Side-chain replacements in an antibody Fv against the Kelch-like protein 12 BTB domain

The target was the BTB domain of human Kelch-like protein 12: CDVTLRVEQKDFPAHRIVLAACSDYFCAMFTSELSEKGKPYVDIQGLTASTMEILLDFVYTETVHVTV

The starting antibody Fv was: VH: QITLKESGPTLVKPTQTLTLTCTFSGFSLSTSDVFVSWIRQPPGKALEWLASIFVFGMRKNNPSLKSRLTVTKDTSKNQVVLTMTNMDPVDTATYYCARATIRDGKLVAFDIWGQGTLVTVSS VL: DIQMTQSPSSLSTSVGDRVTITCRASQDINNRLAWYQQKPGKAPKLLIYAASSLYSGVASRFSGSGSGTDFTFTISSLQPEDVATYFCQQDRSLPFTFGQGTKLEIK

A model of the two together, with the target as the first chain:
């Protein structure tokens, strides 16, 4: 992992190329000369930690984690 | 009241590119608890999921159609746009946009659908 | 891809009868199954999600059960307005996949 997404004070390790491949937002963020270039951590607003878990499951495994 | 409506051409020729727009009201794609998908139904056949678009423009396409599909969103216009290249008569179907929700960390299912638009691919 | 197989493909029965439709997944999907109703020329309508959860505003005569690979959809007492095609859908894995449908008619 080469980046950590921080959502609601929870950390989600990830890969820049994986996120950029499926998201124009992350693609722009990681190829920009702005403040996110090269940072190990990225703060994400407007999203719950539980929703990020589901999105990353789709991105990395294409499967929804089931909690009972 | 939550609504979705598909718009675009109803007749396209083989090899042409289809562009469909889903216009919605009563919810926002800037909220993290919803996502929008394109789903089609050939006459008399099962529904087929095409693509989904999530928060931050995260996208997943059906791998069987992956190179033919582009999905984008414009949250300021409350729109999701599907582009499908190299249309063929087998792509004749009713095309729907549908919303799914995440509630309490769990996926609900496609709870709100547009009325659908029939796209005929014919020479 | 996870294949969804419904049984029966069509069913004709009487008002007031108990209706049972089954759906089988080609691999374990836990409880990640939804049931939809679709009338001719109309969009699908969600009835059941997460195998057994009744969607808001849906009549209580509709129910779902099952987990893993085998799922059942039940109408406890068929009403005239229930004439439709019913189909299942898994949301465990991408691509999301749908059953071929069960056409329900009244005799």
């Amino acid at each position: 992992c080469d980046v950590t997404l921080r959502v609601e004070q929870k950390d989600f390790p990830a890969h820049r190329i994986v996120l950029a491949a499926c998201s124009d937002y992350f693609c722009a963020m990681f190829t920009s000369e702005l403040s996110e270039k090269g940072k190990p951590y990225v703060d994400i607003q407007g999203l719950t930690a539980s929703t990020m878990e589901i999105l990353l499951d789709f991105v990395y495994t294409e499967t929804v984690h089931v909690t009972v | 009241q939550i609504t979705l409506k598909e718009s675009g051409p109803t007749l396209v020729k083989p090899t042409q590119t289809l562009t469909l727009t889903c216009t919605f009201s009563g919810f926002s794609l800037s909220t993290s608890d919803v996502f929008v998908s394109w789903i089609r139904q050939p006459p008399g056949k099962a529904l087929e999921w095409l693509a989904s678009i999530f928060v931050f423009g995260m996208r997943k396409n059906n791998p069987s159609l992956k190179s033919r599909l582009t999905v984008t969103k414009d949250t300021s216009k409350n729109q999701v746009v599907l582009t499908m290249t190299n249309m063929d008569p087998v792509d004749t179907a009713t095309y729907y946009c549908a919303r799914a929700t995440i509630r309490d960390g769990k996926l609900v299912a496609f709870d709100i659908w547009g009325q659908g638009t029939l796209v005929t691919v014919s020479s | 891809d996870i294949q969804m197989t419904q049984s029966p493909s069509s069913l004709s029965t009487s008002v007031g009868d108990r209706v049972t439709i089954t759906c089988r997944a080609s691999q374990d999907i836990n409880n990640r199954l939804a049931w939809y109703q679709q009338k001719p020329g109309k969009a699908p309508k969600l009835l059941i999600y997460a195998a057994s959860s009744l969607y808001s505003g849906v009549a209580s005569r509709f129910s779902g059960s099952g987990s893993g690979t085998d799922f059942t959809f039940t109408i406890s007492s068929l009403q005239p307005e229930d004439v439709a095609t019913y189909f299942c859908q898994q949301d465990r894995s991408l691509p999301f996949t749908f059953g071929q449908g069960t056409k329900l008619e009244i005799k």

All structures and binding outcomes described here were computed, and none was measured in an experiment.

Round 1 tried H:Gly105Arg in CDR-H3 (H: and L: mark the antibody's heavy and light chains, target residues have no prefix, and each chain is numbered sequentially). The glycine only grazed Ser50 and Ile54. Predicted affinity was essentially unchanged, so the starting design remained the parent, the best design so far. The arginine hydrogen-bonded to Ser50 and formed a salt bridge with Glu53, but these may only have repaid the cost of desolvating and ordering a long side chain.

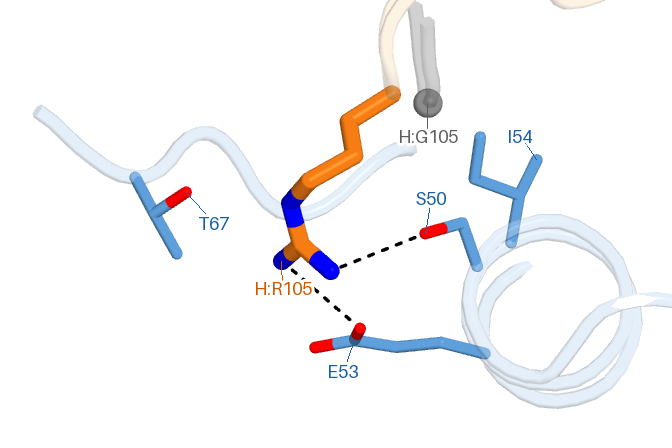
H:Gly105Arg near Ser50, Glu53, Ile54 and Thr67, with the old residue in gray, the new one in orange and the target's residues in blue. Only one of the repeated predictions is pictured each time, with dashes for its possible hydrogen bonds; the text counts only contacts that most of the models share.

Round 2 combined H:Ser32Ala + H:Gly57Asp. The CDR-H1 serine rested against Leu47, and the CDR-H2 glycine brushed Cys22, Ser23 and Asp24. Predicted affinity rose, and this design became the parent. The alanine kept the Leu47 contact, the aspartate touched the target only lightly, and neighboring H:Met58 now met Cys22 and Val59. Replacing glycine may have steadied the loop, although this round could not separate the two replacements.

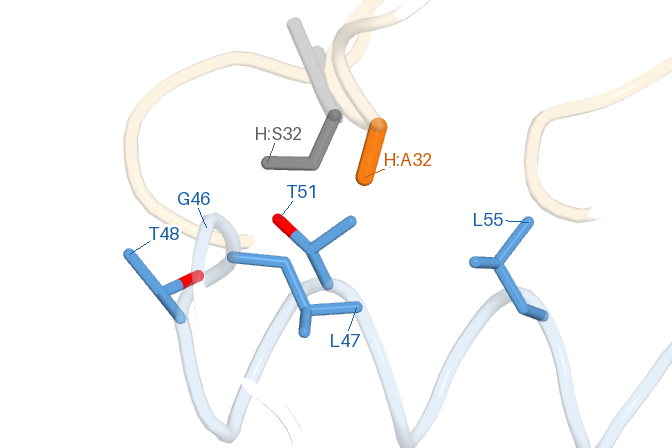
H:Ser32Ala with Gly46, Leu47, Thr48, Thr51 and Leu55 of the target.

Round 3 made L:Asn30Lys in CDR-L1, where the parent's asparagine had no consistent target contact. The replacement was computed to be neutral and was not kept. The lysine found no partner either, and a new salt bridge from L:Arg32 to Asp57 brought no evident benefit.

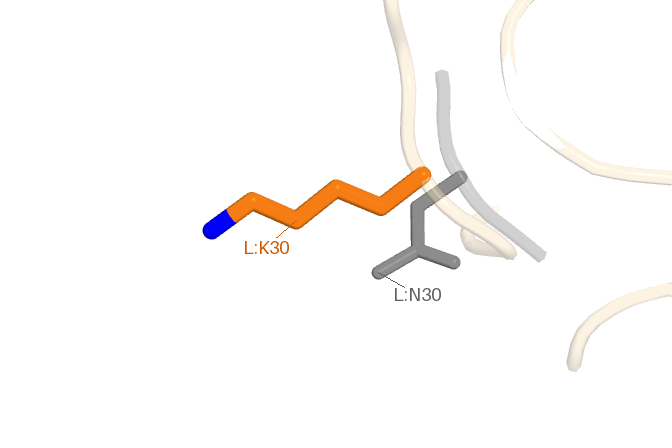
L:Asn30Lys, with no target residue near enough to be drawn.

In round 4, L:Phe96Glu replaced a CDR-L3 ring that lay against Phe58. Predicted binding was probably weaker, and the parent stayed. The glutamate made no lasting contact, while H:Phe54 also lost Phe58 and H:Arg59 lost its salt bridge to Asp24. A carboxylate is presumably a poor substitute for a ring beside this aromatic part of the target.

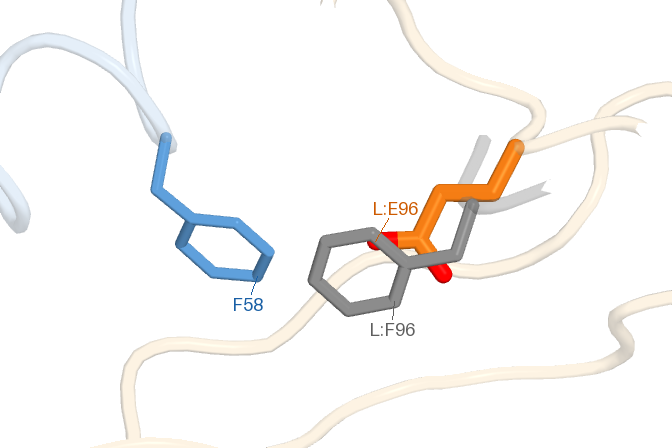
L:Phe96Glu beside the target's Phe58.

Round 5 tested H:Leu107Glu, at a CDR-H3 leucine in marginal contact with Ile54 and Phe58. Predicted affinity fell, so the leucine was retained. The antibody shifted on the target, leaving the glutamate just within reach of Val66 and breaking the salt bridge from H:Lys60 to Glu62. Even the edge of this hydrophobic patch seemed to tolerate a negative charge poorly.

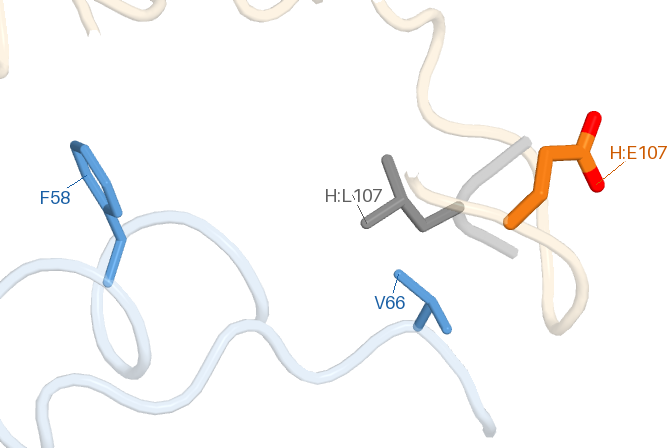
H:Leu107Glu with the target's Phe58 and Val66.

Round 6 paired H:Asp57Lys + H:Arg59Ile in CDR-H2. The aspartate skimmed Cys22 through Tyr25, while the arginine made a backbone-to-backbone hydrogen bond with Cys22 and a salt bridge with Asp24. The pair was computed to be probably unfavorable and was dropped. The lysine settled against Asp24, and the isoleucine preserved the backbone bond but could not form the salt bridge. That loss was a plausible cause, though the isoleucine was not tested alone.

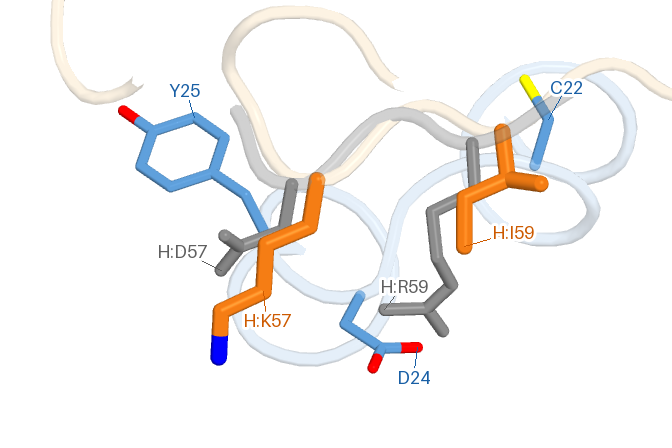
H:Asp57Lys + H:Arg59Ile with the target's Cys22, Asp24 and Tyr25.

Round 7 returned to the glycine bordering Ser50 and Ile54, with H:Gly105Thr. Predicted binding was weaker, and the glycine stayed. The threonine hydrogen-bonded to Thr67, but both H:Phe54 and L:Phe96 came away from Phe58. Since the larger arginine had been tolerated here in an earlier parent, the trouble may have been threonine's branching close to the backbone.

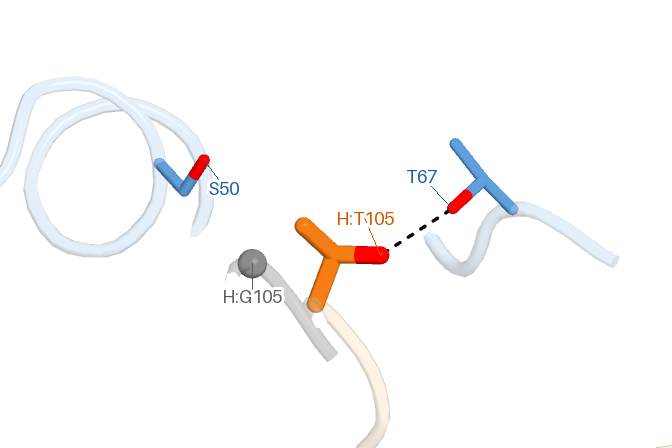
H:Gly105Thr with the target's Ser50 and Thr67.

Round 8 introduced H:Phe56Asp. This CDR-H2 phenylalanine sat among Tyr25, Phe26, Ile44 and Leu47, with its backbone hydrogen-bonded to Ser23. Predicted affinity fell sharply, and the replacement was discarded. The aspartate held on to the backbone bond and Tyr25 but lost the rest of the cluster. The likely penalty came from giving up nonpolar packing and placing a charge in a greasy pocket.

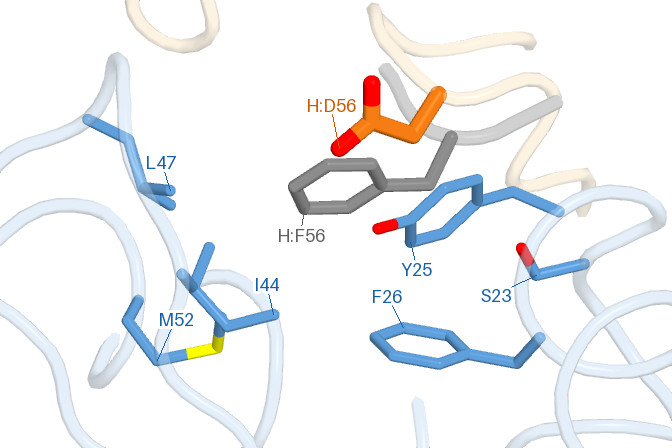
H:Phe56Asp among the target's Ser23, Tyr25, Phe26, Ile44, Leu47 and Met52.

Round 9 applied H:Phe54Val + H:Lys60Ala, both in CDR-H2. The phenylalanine contacted Leu55 and Phe58. The lysine touched Cys22, hydrogen-bonded to the Val59 backbone and formed a salt bridge with Glu62. Together the replacements were computed to be unfavorable, and neither was kept. The valine reached only Leu55, and the alanine lay against Phe58 and Glu62 with none of the lysine's polar bonds. Either shortened side chain could have been responsible.

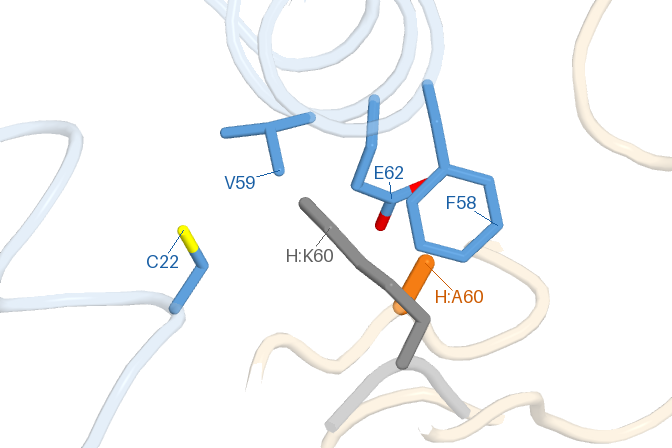
H:Lys60Ala with the target's Cys22, Phe58, Val59 and Glu62.

In round 10, H:Phe56Leu again replaced the ring surrounded by Tyr25, Phe26, Ile44 and Leu47. Predicted binding was stronger, making this the new parent. The leucine kept the backbone bond to Ser23 and all of that packing except Leu47. No new contact explained the gain. Taken with the aspartate result, it suggested that the pocket needed a hydrophobic occupant and accommodated leucine more comfortably than a rigid ring.

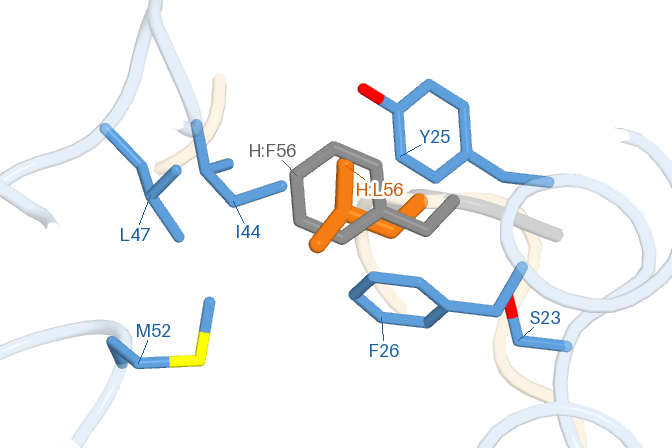
H:Phe56Leu among the target's Ser23, Tyr25, Phe26, Ile44, Leu47 and Met52.

Round 11 tried H:Asp57Lys alone, at the aspartate lying loosely along Cys22 through Tyr25. Predicted affinity rose slightly, and the lysine was carried forward. It leaned on Asp24 and made a backbone-to-backbone hydrogen bond with it, while H:Phe35 picked up Phe58. Removing a negative charge beside Asp24 probably helped. The result also pointed toward H:Arg59Ile as the liability in round 6, although the parent had changed in between.

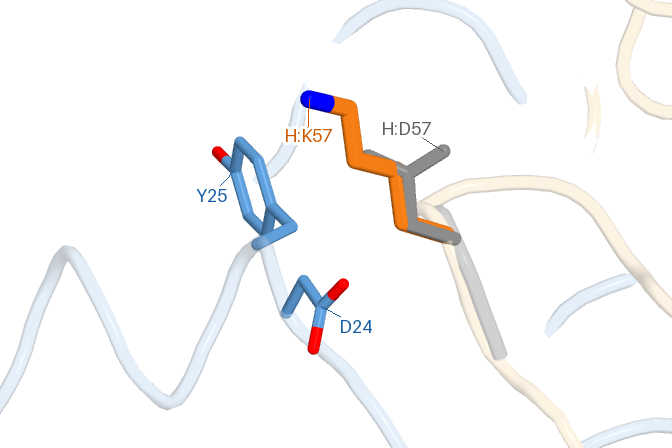
H:Asp57Lys beside the target's Asp24 and Tyr25.

Round 12 made L:Gln27His + L:Asp91Met. The CDR-L1 glutamine had no regular target contact, and the CDR-L3 aspartate only just reached Phe58. Predicted affinity fell, leaving the parent in place. Neither new residue engaged the target, yet H:Phe54 lost Phe58 and H:Leu56 lost Ile44. The effect appeared indirect and could not be assigned to either replacement.

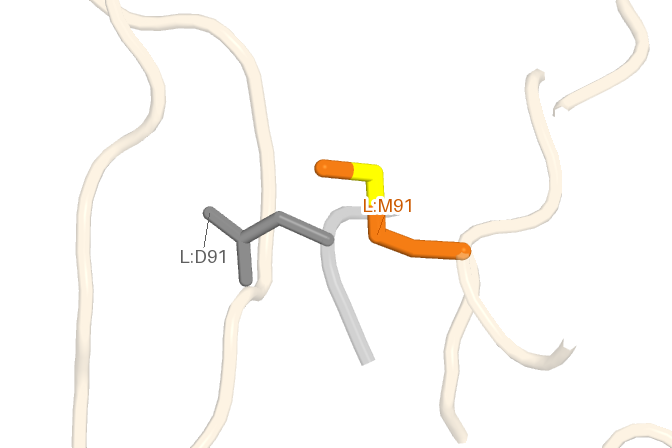
L:Asp91Met, with no target residue near enough to be drawn.

Round 13 tested H:Lys60Arg, where the lysine lay against Cys22 and Val59 and paired with Glu62. The replacement was computed to be unfavorable and was not adopted. The arginine kept the salt bridge and hydrogen-bonded to the backbones of Phe58 and Val59, but H:Lys57 lost its backbone bond to Asp24 and H:Phe35 left Phe58. Fitting the bulkier guanidinium group may have pulled the rest of the interface out of register.

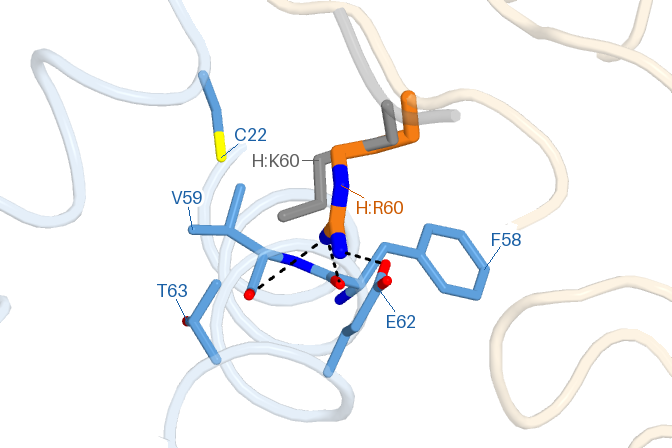
H:Lys60Arg with the target's Cys22, Phe58, Val59, Glu62 and Thr63.

In round 14, H:Ile102Thr changed a CDR-H3 residue resting on Thr51 and Ile54. Predicted binding weakened, so the isoleucine stayed. The threonine made only glancing contact with Ile54 and Val66, and the antibody moved, separating H:Leu56 from Ile44. The smaller, more polar side chain probably gave too little support against this helix.

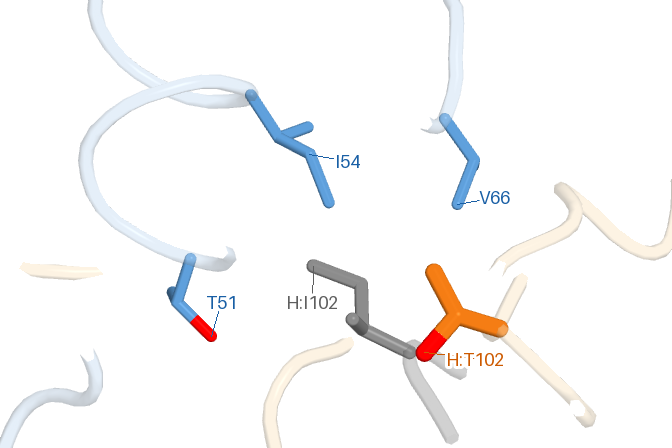
H:Ile102Thr with the target's Thr51, Ile54 and Val66.

Round 15 tried L:Asp91Trp at the aspartate on the fringe of Phe58. Predicted affinity held about level, and the parent was retained. Despite its size, the tryptophan also only grazed Phe58. L:Arg92 gained a hydrogen bond to Thr61 while H:Phe35 lost Phe58, changes that may have offset each other.

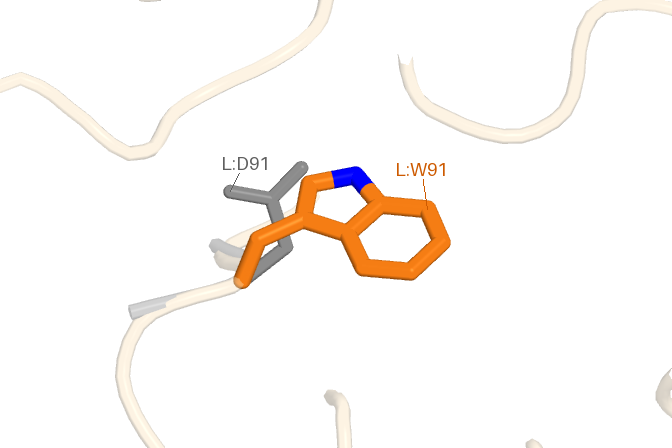
L:Asp91Trp, with no target residue near enough to be drawn.

Round 16 combined H:Leu56Ile + L:Leu94Gly. The heavy-chain leucine occupied the pocket of Tyr25, Phe26 and Ile44, and the CDR-L3 leucine lay across Phe58 and Glu62. Predicted binding was far weaker, and the pair was rejected. The antibody could not be placed reliably on the target, so there were no new contacts to interpret. Glycine removed a packing side chain and isoleucine altered the shape offered to the pocket, and either or both could have mattered.

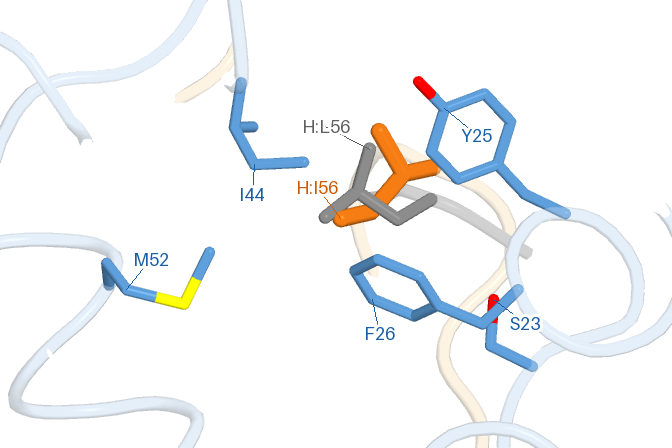
H:Leu56Ile with the target's Ser23, Tyr25, Phe26, Ile44 and Met52.

Round 17 made H:Ala32Ser + H:Lys57Gln. The alanine touched Leu47, and the lysine rested on Asp24 and shared a backbone hydrogen bond with it. The pair was computed to be about neutral and was not carried forward. The serine kept Leu47 and added a hydrogen bond to the Gly46 backbone, while the glutamine reproduced the lysine's contacts. This suggested that a positive charge at H:57 was not essential.

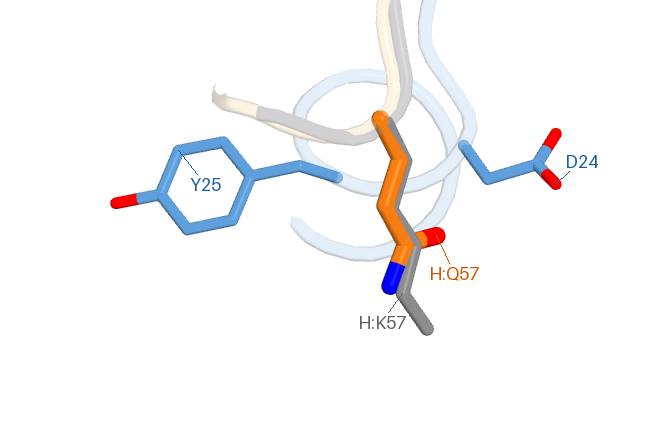
H:Lys57Gln beside the target's Asp24 and Tyr25.

The best design overall came from round 11 and differed from the start by H:Ser32Ala + H:Phe56Leu + H:Gly57Lys. Its predicted binding was far stronger than the starting design's, and its interface was modelled with moderate confidence.

Its sequence was: VH: QITLKESGPTLVKPTQTLTLTCTFSGFSLSTADVFVSWIRQPPGKALEWLASIFVLKMRKNNPSLKSRLTVTKDTSKNQVVLTMTNMDPVDTATYYCARATIRDGKLVAFDIWGQGTLVTVSS VL: DIQMTQSPSSLSTSVGDRVTITCRASQDINNRLAWYQQKPGKAPKLLIYAASSLYSGVASRFSGSGSGTDFTFTISSLQPEDVATYFCQQDRSLPFTFGQGTKLEIK

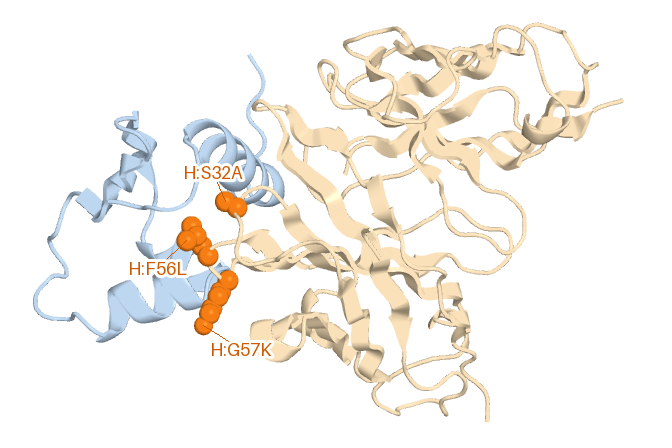
The whole final complex, with the target in pale blue, the antibody in pale orange and the side chains of H:Ser32Ala + H:Phe56Leu + H:Gly57Lys as orange spheres.

Against this target, the predictions favored an interface built mainly on CDR-H2. H:56 needed a hydrophobic side chain for the pocket of Tyr25, Phe26 and Ile44, with leucine ahead of phenylalanine and aspartate far behind. The backbones of H:57 and H:59 bonded to Asp24 and Cys22, with H:Met58 against Cys22 and Val59. Lysine, or apparently glutamine, suited H:57, and arginine at H:59 was probably worth keeping for its salt bridge to Asp24. At H:60, facing Glu62, lysine was preferred to arginine.

The predictions also favored nonpolar cover for the helix bearing Ile54, Leu55 and Phe58, supplied by H:Phe35, H:Phe54, H:Ile102, L:Leu94 and L:Phe96, with H:Leu107 at the edge. A small residue at H:32 sufficed for Leu47. They argued against acidic residues at H:56, H:107 and probably L:96, and against threonine at H:102 or H:105. Extra polar bonds at the rim did not by themselves raise predicted affinity, and several designs with weaker predicted binding gained such bonds while losing their packing on Phe58.